Tuning a minibinder against fluoroacetyl-CoA thioesterase

Our target is fluoroacetyl-CoA thioesterase: MAIMRGLRGTADLRVGEEDTALALGSGDVPVLATPRVLALAEAATVAATAGQLDEGSTTVGTEVALSHLAASAVGAGVRAEAGLRLVDGKRLVFDVTVAQTGGGELARGTVERVVVDRARFTAAARS

We start from this minibinder: MSKFKKKIRLRQVFPAEEADAGAAAFLAEVAGLPGYRILRVRRSPEPPDPNGRPRAAFTVDAETV

Folding the sequences together gives this model.
Amino acid sequence: MAIMRGLRGTADLRVGEEDTALALGSGDVPVLATPRVLALAEAATVAATAGQLDEGSTTVGTEVALSHLAASAVGAGVRAEAGLRLVDGKRLVFDVTVAQTGGGELARGTVERVVVDRARFTAAARS
Amino acid sequence: MSKFKKKIRLRQVFPAEEADAGAAAFLAEVAGLPGYRILRVRRSPEPPDPNGRPRAAFTVDAETV
Repeated sequence: MAIMRGLRGTADLRVGEEDTALALGSGDVPVLATPRVLALAEAATVAATAGQLDEGSTTVGTEVALSHLAASAVGAGVRAEAGLRLVDGKRLVFDVTVAQTGGGELARGTVERVVVDRARFTAAARS
Repeated sequence: MSKFKKKIRLRQVFPAEEADAGAAAFLAEVAGLPGYRILRVRRSPEPPDPNGRPRAAFTVDAETV
């Protein structure tokens, strides 16, 4: 494994109408929904380890703590960034931030992922 | 069944004057996540924004079922 502290990853989203609280039925305002921000932050953590895992390995998310601090309108560009802060055996802890392109911070938090054998994990999930 | 639990702690900050409506929408968003069960909802103090306007924060803990 080439997993080391300091690995970084990003994920980008241009906010579409389908990404809003209005579209998800959770609110009446067309702003980026928190579940979409969560998904983007996790995608950044996946990107951070892309190409760095042993063959047959993957990571699964086990814990997320995220503060959603500001709204984003449809049409806004949004970027999540993840930095690997801690490697503890198979446990990985990332710091994540999400920001509007050309603008301020939208969210921040931590994501924990665990390195697992892809085939074994898939089989266990079906049991 | 599932051998794996995922835990999330989501916190959202609102202007105090919008906090009731905002918290209701936030709770509905988390409750609508497929496969999650809400464990706890908490309101907490939040420092004013940089312009001195009051704010409130709400935290929802949830886990996969």

Every structure and every effect on binding here is a computed prediction, not a measurement.

Our first trial is R11E. The binder's Arg11 sits in its first strand, pairing through its backbone with target Leu66 and His68 and touching Ser67. The swap is predicted to be neutral. Glu11 adds a hydrogen bond to target Ser67, but the unchanged backbone pairing probably matters more. The starting design remains the template, our best design so far.

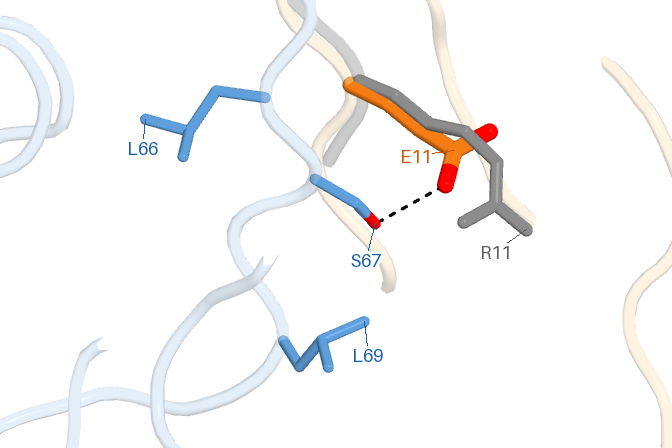
R11E beside target Leu66 and Ser67, with the old side chain gray, the new one orange and the target's residues blue. Each close-up shows one of several predicted models, with close polar atoms joined by dashes; the description keeps to bonds found in a majority of the models.

Next door we try Q12K, where Gln12 hydrogen-bonds to target Thr34 and rests against His68. The predicted effect is positive, and Lys12 enters the template. It keeps both contacts, while binder Val13 now reaches target Leu69. The longer, charged side chain may help this end of the strand settle.

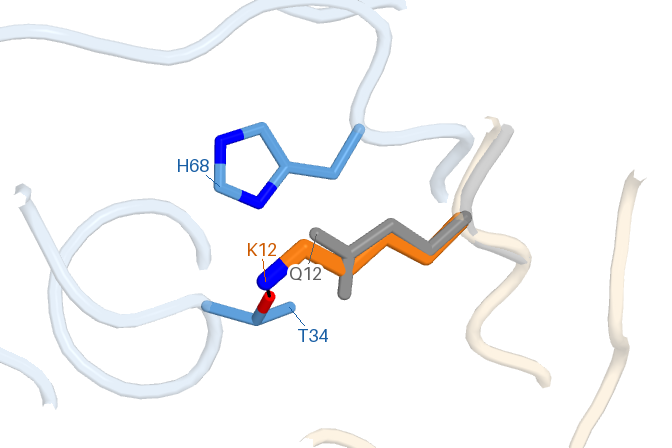
Q12K with target Thr34 and His68.

Now we combine K6M with K12Q. In the same strand, Lys6 forms a salt bridge with target Glu42 and touches Gly61 and Thr62, while Lys12 meets target Thr34 and His68. The pair is predicted to be strongly deleterious. Met6 adds contact with target Glu63 and Val64 but cannot form the salt bridge, and Gln12 loses target His68. The missing charge pair is a plausible cause, though we have also undone a helpful swap.

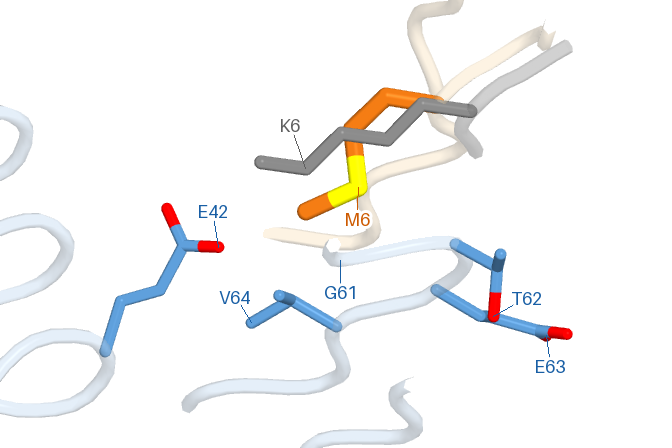
K6M with target Glu42 and Gly61 through Val64.

K6R with K12Q revisits those lysines, the partners of target Glu42 and Thr34 respectively. The predicted effect is strongly negative. Arg6 keeps the salt bridge but leaves target Gly61 and Thr62, while Gln12 retains the old contacts. Charge alone may be insufficient at position 6, but we cannot separate the two swaps.

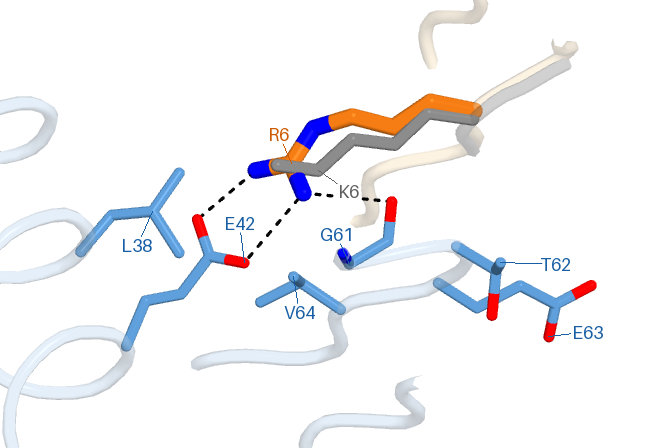
K6R with target Glu42, Gly61 and Thr62.

We return to R11E, now beside Lys12, with Arg11 still lying along target Leu66 through His68. The prediction is essentially unchanged, so we keep arginine. Glu11 again hydrogen-bonds to target Ser67 and preserves the backbone pairing, suggesting that either charge is tolerated.

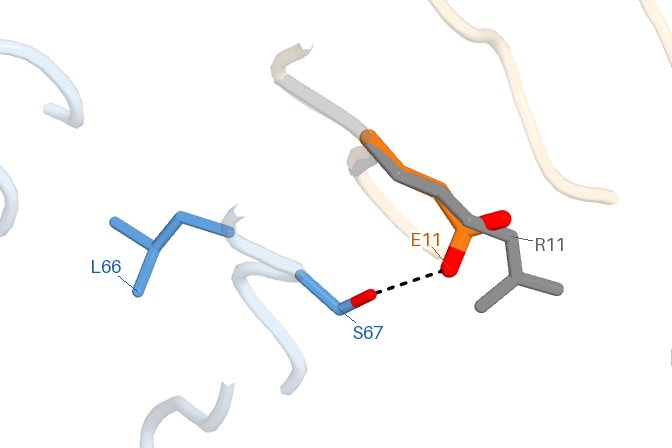
R11E with target Leu66 and Ser67.

The next trial combines M1S, A28R and L33M. Terminal Met1 grazes target Ala124, Ala28 in the binder's helix touches target Ser26, and Leu33 in a loop rests on target Pro35. Together they are predicted to be beneficial, and all join the template. Ser1 has no lasting contact, Met33 stays on the proline, and Arg28 adds a hydrogen bond to the backbone of target Ser26. That bond could explain the gain, although no swap is tested alone.

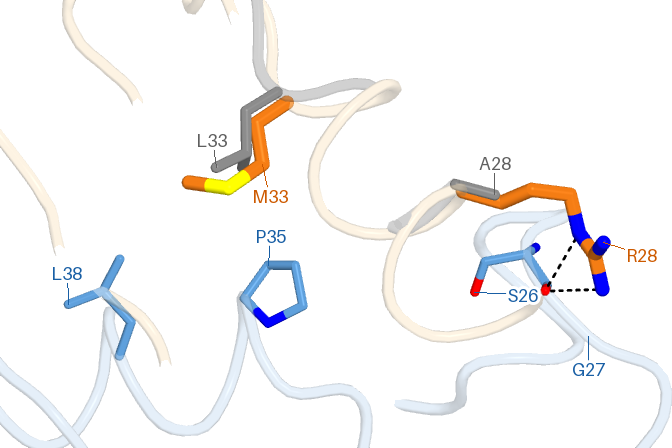
A28R and L33M with target Ser26 and Pro35.

Consider F4I with F26H. Phe4, in the binder's opening loop, leans on target Phe121, and helical Phe26 touches target Thr34. The predicted effect is positive, and we carry both forward. Ile4 contacts target Thr62 as well as Phe121, His26 stays against the threonine, and binder Arg11 gains a hydrogen bond to target Ser67. Either a better hydrophobic fit or a more polar ring beside the threonine might be responsible.

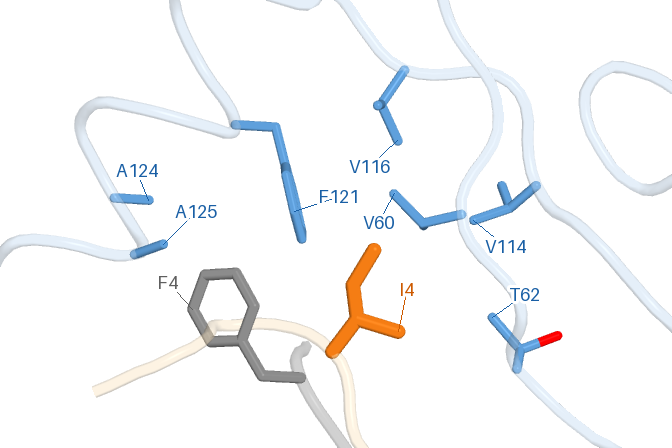
F4I with target Val60, Thr62 and Phe121.

Back on the strand, L10I changes a leucine that nestles against target Leu38 and Leu66. This swap is predicted to be deleterious. Ile10 touches target Thr34 and Leu38 but misses Leu66, and binder Val13 and His26 lose their packing against the target. Branching closer to the backbone probably fits this hydrophobic patch less well.

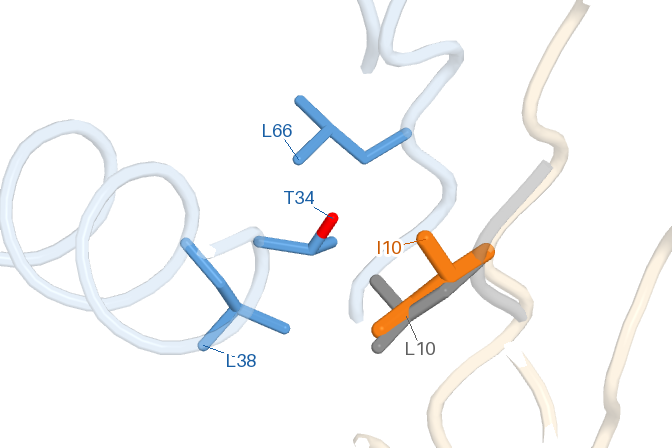
L10I with target Thr34, Leu38 and Leu66.

With M33Y we replace the methionine lying on target Pro35. Here the predicted effect is large and negative. Tyr33 still touches the proline, and binder Ser1 gains a hydrogen bond to target Ser127, but the binder's helix suffers: His26 leaves target Thr34, Arg28 loses its hydrogen bond, and Glu29 leaves target Ala33. Perhaps the rigid ring nudges the helix out of place.

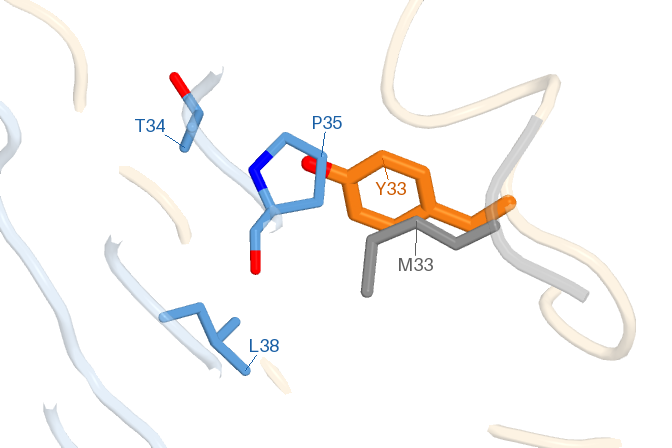
M33Y with target Thr34, Pro35 and Leu38.

Then come I4Q, K5E and E29N. Ile4 touches target Thr62 and Phe121, and Lys5 only brushes that threonine. Helical Glu29 hydrogen-bonds to target Ser26 and Thr34, including the latter's backbone. The combination is predicted to be deleterious. Gln4 keeps its neighbors and adds target Val60, and Glu5 stays peripheral, but Asn29 and binder Lys12 both lose hydrogen bonding to target Thr34. The shorter, uncharged asparagine is a likely culprit, though the other swaps may contribute.

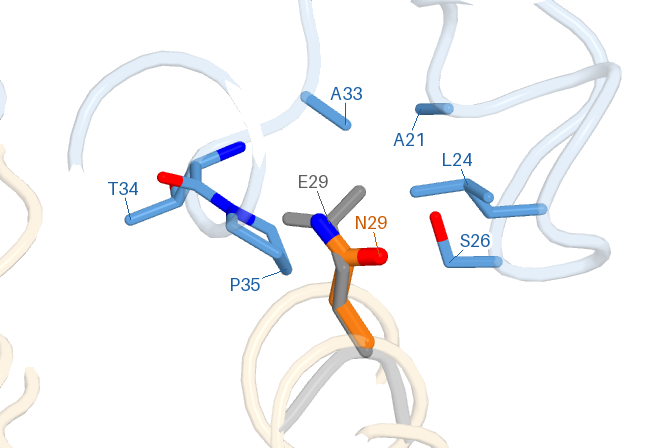
E29N with target Ser26, Ala33, Thr34 and Pro35.

Another trial brings together K3P, K6R and K12N. Lys3 skims target Ala124, Lys6 meets target Glu42, Gly61 and Thr62, and Lys12 meets target Thr34 and His68. We get a negative predicted effect. Pro3 settles against target Phe121, Ala124 and Ala125, and Asn12 preserves the old contacts, but Arg6 again holds only the salt bridge. Losing either strand lysine may outweigh the added loop contact.

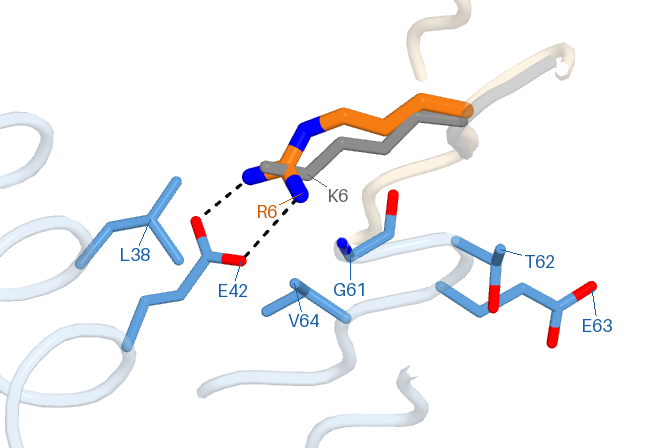
K6R with target Leu38, Glu42 and Gly61 through Val64.

Now take S1M, K12Q and R28A. Ser1 grazes target Ala124 and Ser127, Lys12 contacts target Thr34 and His68, and Arg28 bonds to the backbone of target Ser26. These swaps are predicted to be deleterious. Met1 remains marginal, Gln12 loses target His68, and Ala28 cannot supply the hydrogen bond. This fits useful roles for Lys12 and Arg28 without isolating either.

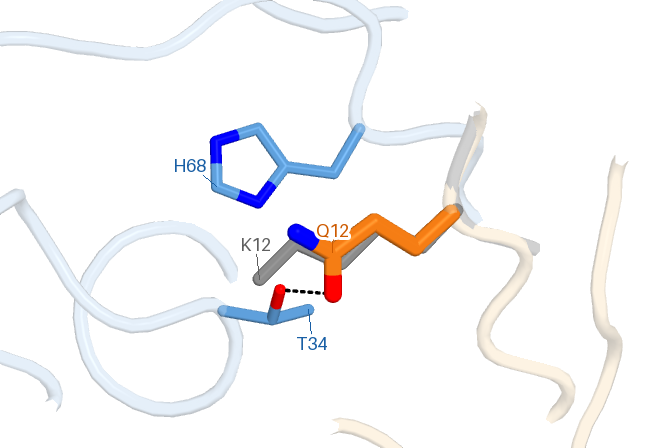
K12Q with target Thr34 and His68.

L10F and R28K alter the leucine against target Leu38 and Leu66 and the arginine bonded to target Ser26. Their predicted effect is strongly negative. Phe10 keeps both leucines and adds target Thr34, which binder His26 no longer touches, while Lys28 loses the hydrogen bond. Crowding by the ring, the missing bond or both could be responsible.

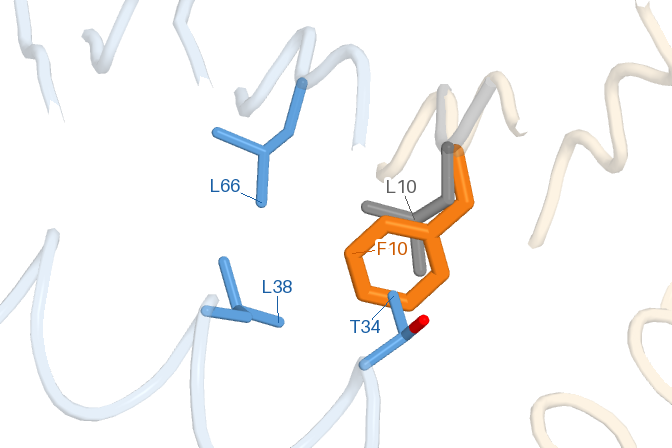
L10F with target Thr34, Leu38 and Leu66.

In H26S we change only the helical histidine resting on target Thr34. The swap is predicted to be highly deleterious. Ser26 makes no stable contact with the target, so it is probably too small to fill the space that histidine or phenylalanine occupies.

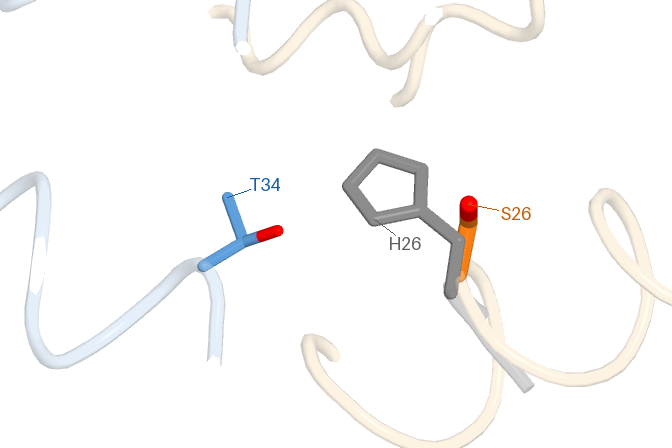
H26S with target Thr34.

L10H takes us back to the binder's contact with target Leu38 and Leu66. A large negative effect is predicted. The binder cannot be placed reliably, so we have no new contacts to interpret. A polar ring may simply suit those leucines poorly.

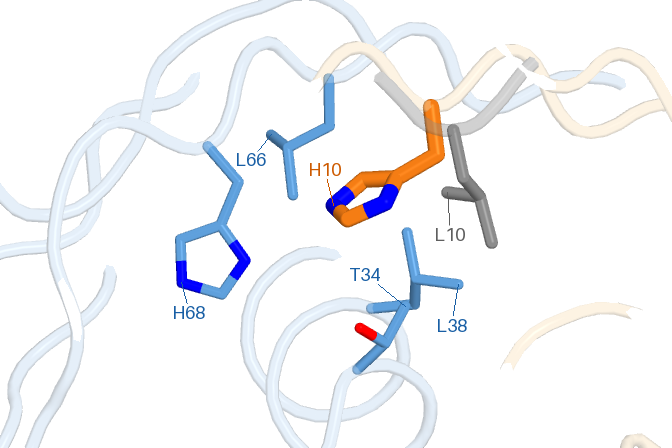
L10H with target Thr34, Leu38, Leu66 and His68.

On the binder's second strand, R42E replaces an arginine with no persistent target contact. The swap is predicted to be neutral, and the template stands. The new glutamate also makes no lasting contact, which probably explains the indifference. Binder Arg11 loses its hydrogen bond to target Ser67 at no evident cost.

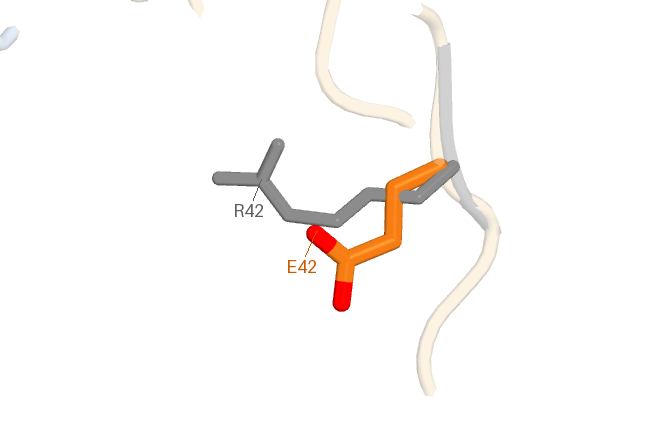
R42E, with no target residue close enough to be drawn.

Our best design therefore carries M1S, F4I, Q12K, F26H, A28R and L33M. It is predicted to be far better than the start, with a confidently modelled interface: SSKIKKKIRLRKVFPAEEADAGAAAHLREVAGMPGYRILRVRRSPEPPDPNGRPRAAFTVDAETV

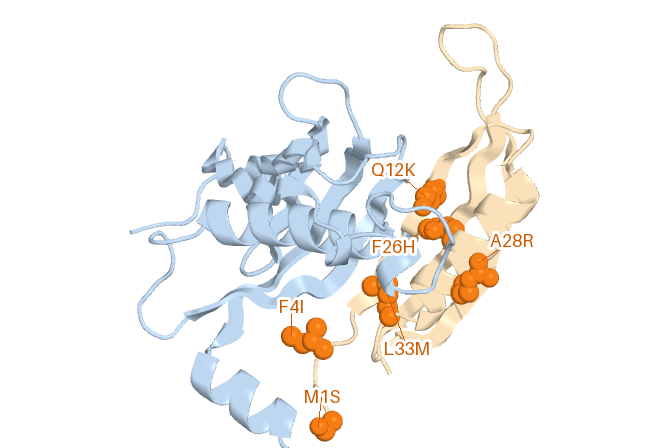
The final complex, with the target pale blue, the binder pale orange and the changed side chains as orange spheres.

So what does this target want? The predictions favor a binder strand whose positions 7, 9, 11 and 13 pair with the target's backbone from Thr62 to His68. Along it, they favor Lys6 reaching target Glu42, Leu10 fitting target Leu38 and Leu66, and Lys12 beside target Thr34 and His68. Around target Ser26, Thr34 and Pro35, they favor a ring at binder position 26 and, on evidence from combined swaps, hydrogen bonds from Arg28 and Glu29. A flexible hydrophobic side chain appears to suit position 33, as does a hydrophobic one at position 4 against target Phe121.

The predictions argue against rings or branching near the backbone at position 10, a small side chain at 26, tyrosine at 33 and, less certainly, replacing Lys6 or shortening Glu29. Reversing the charge at binder positions 11 or 42 offers no predicted gain.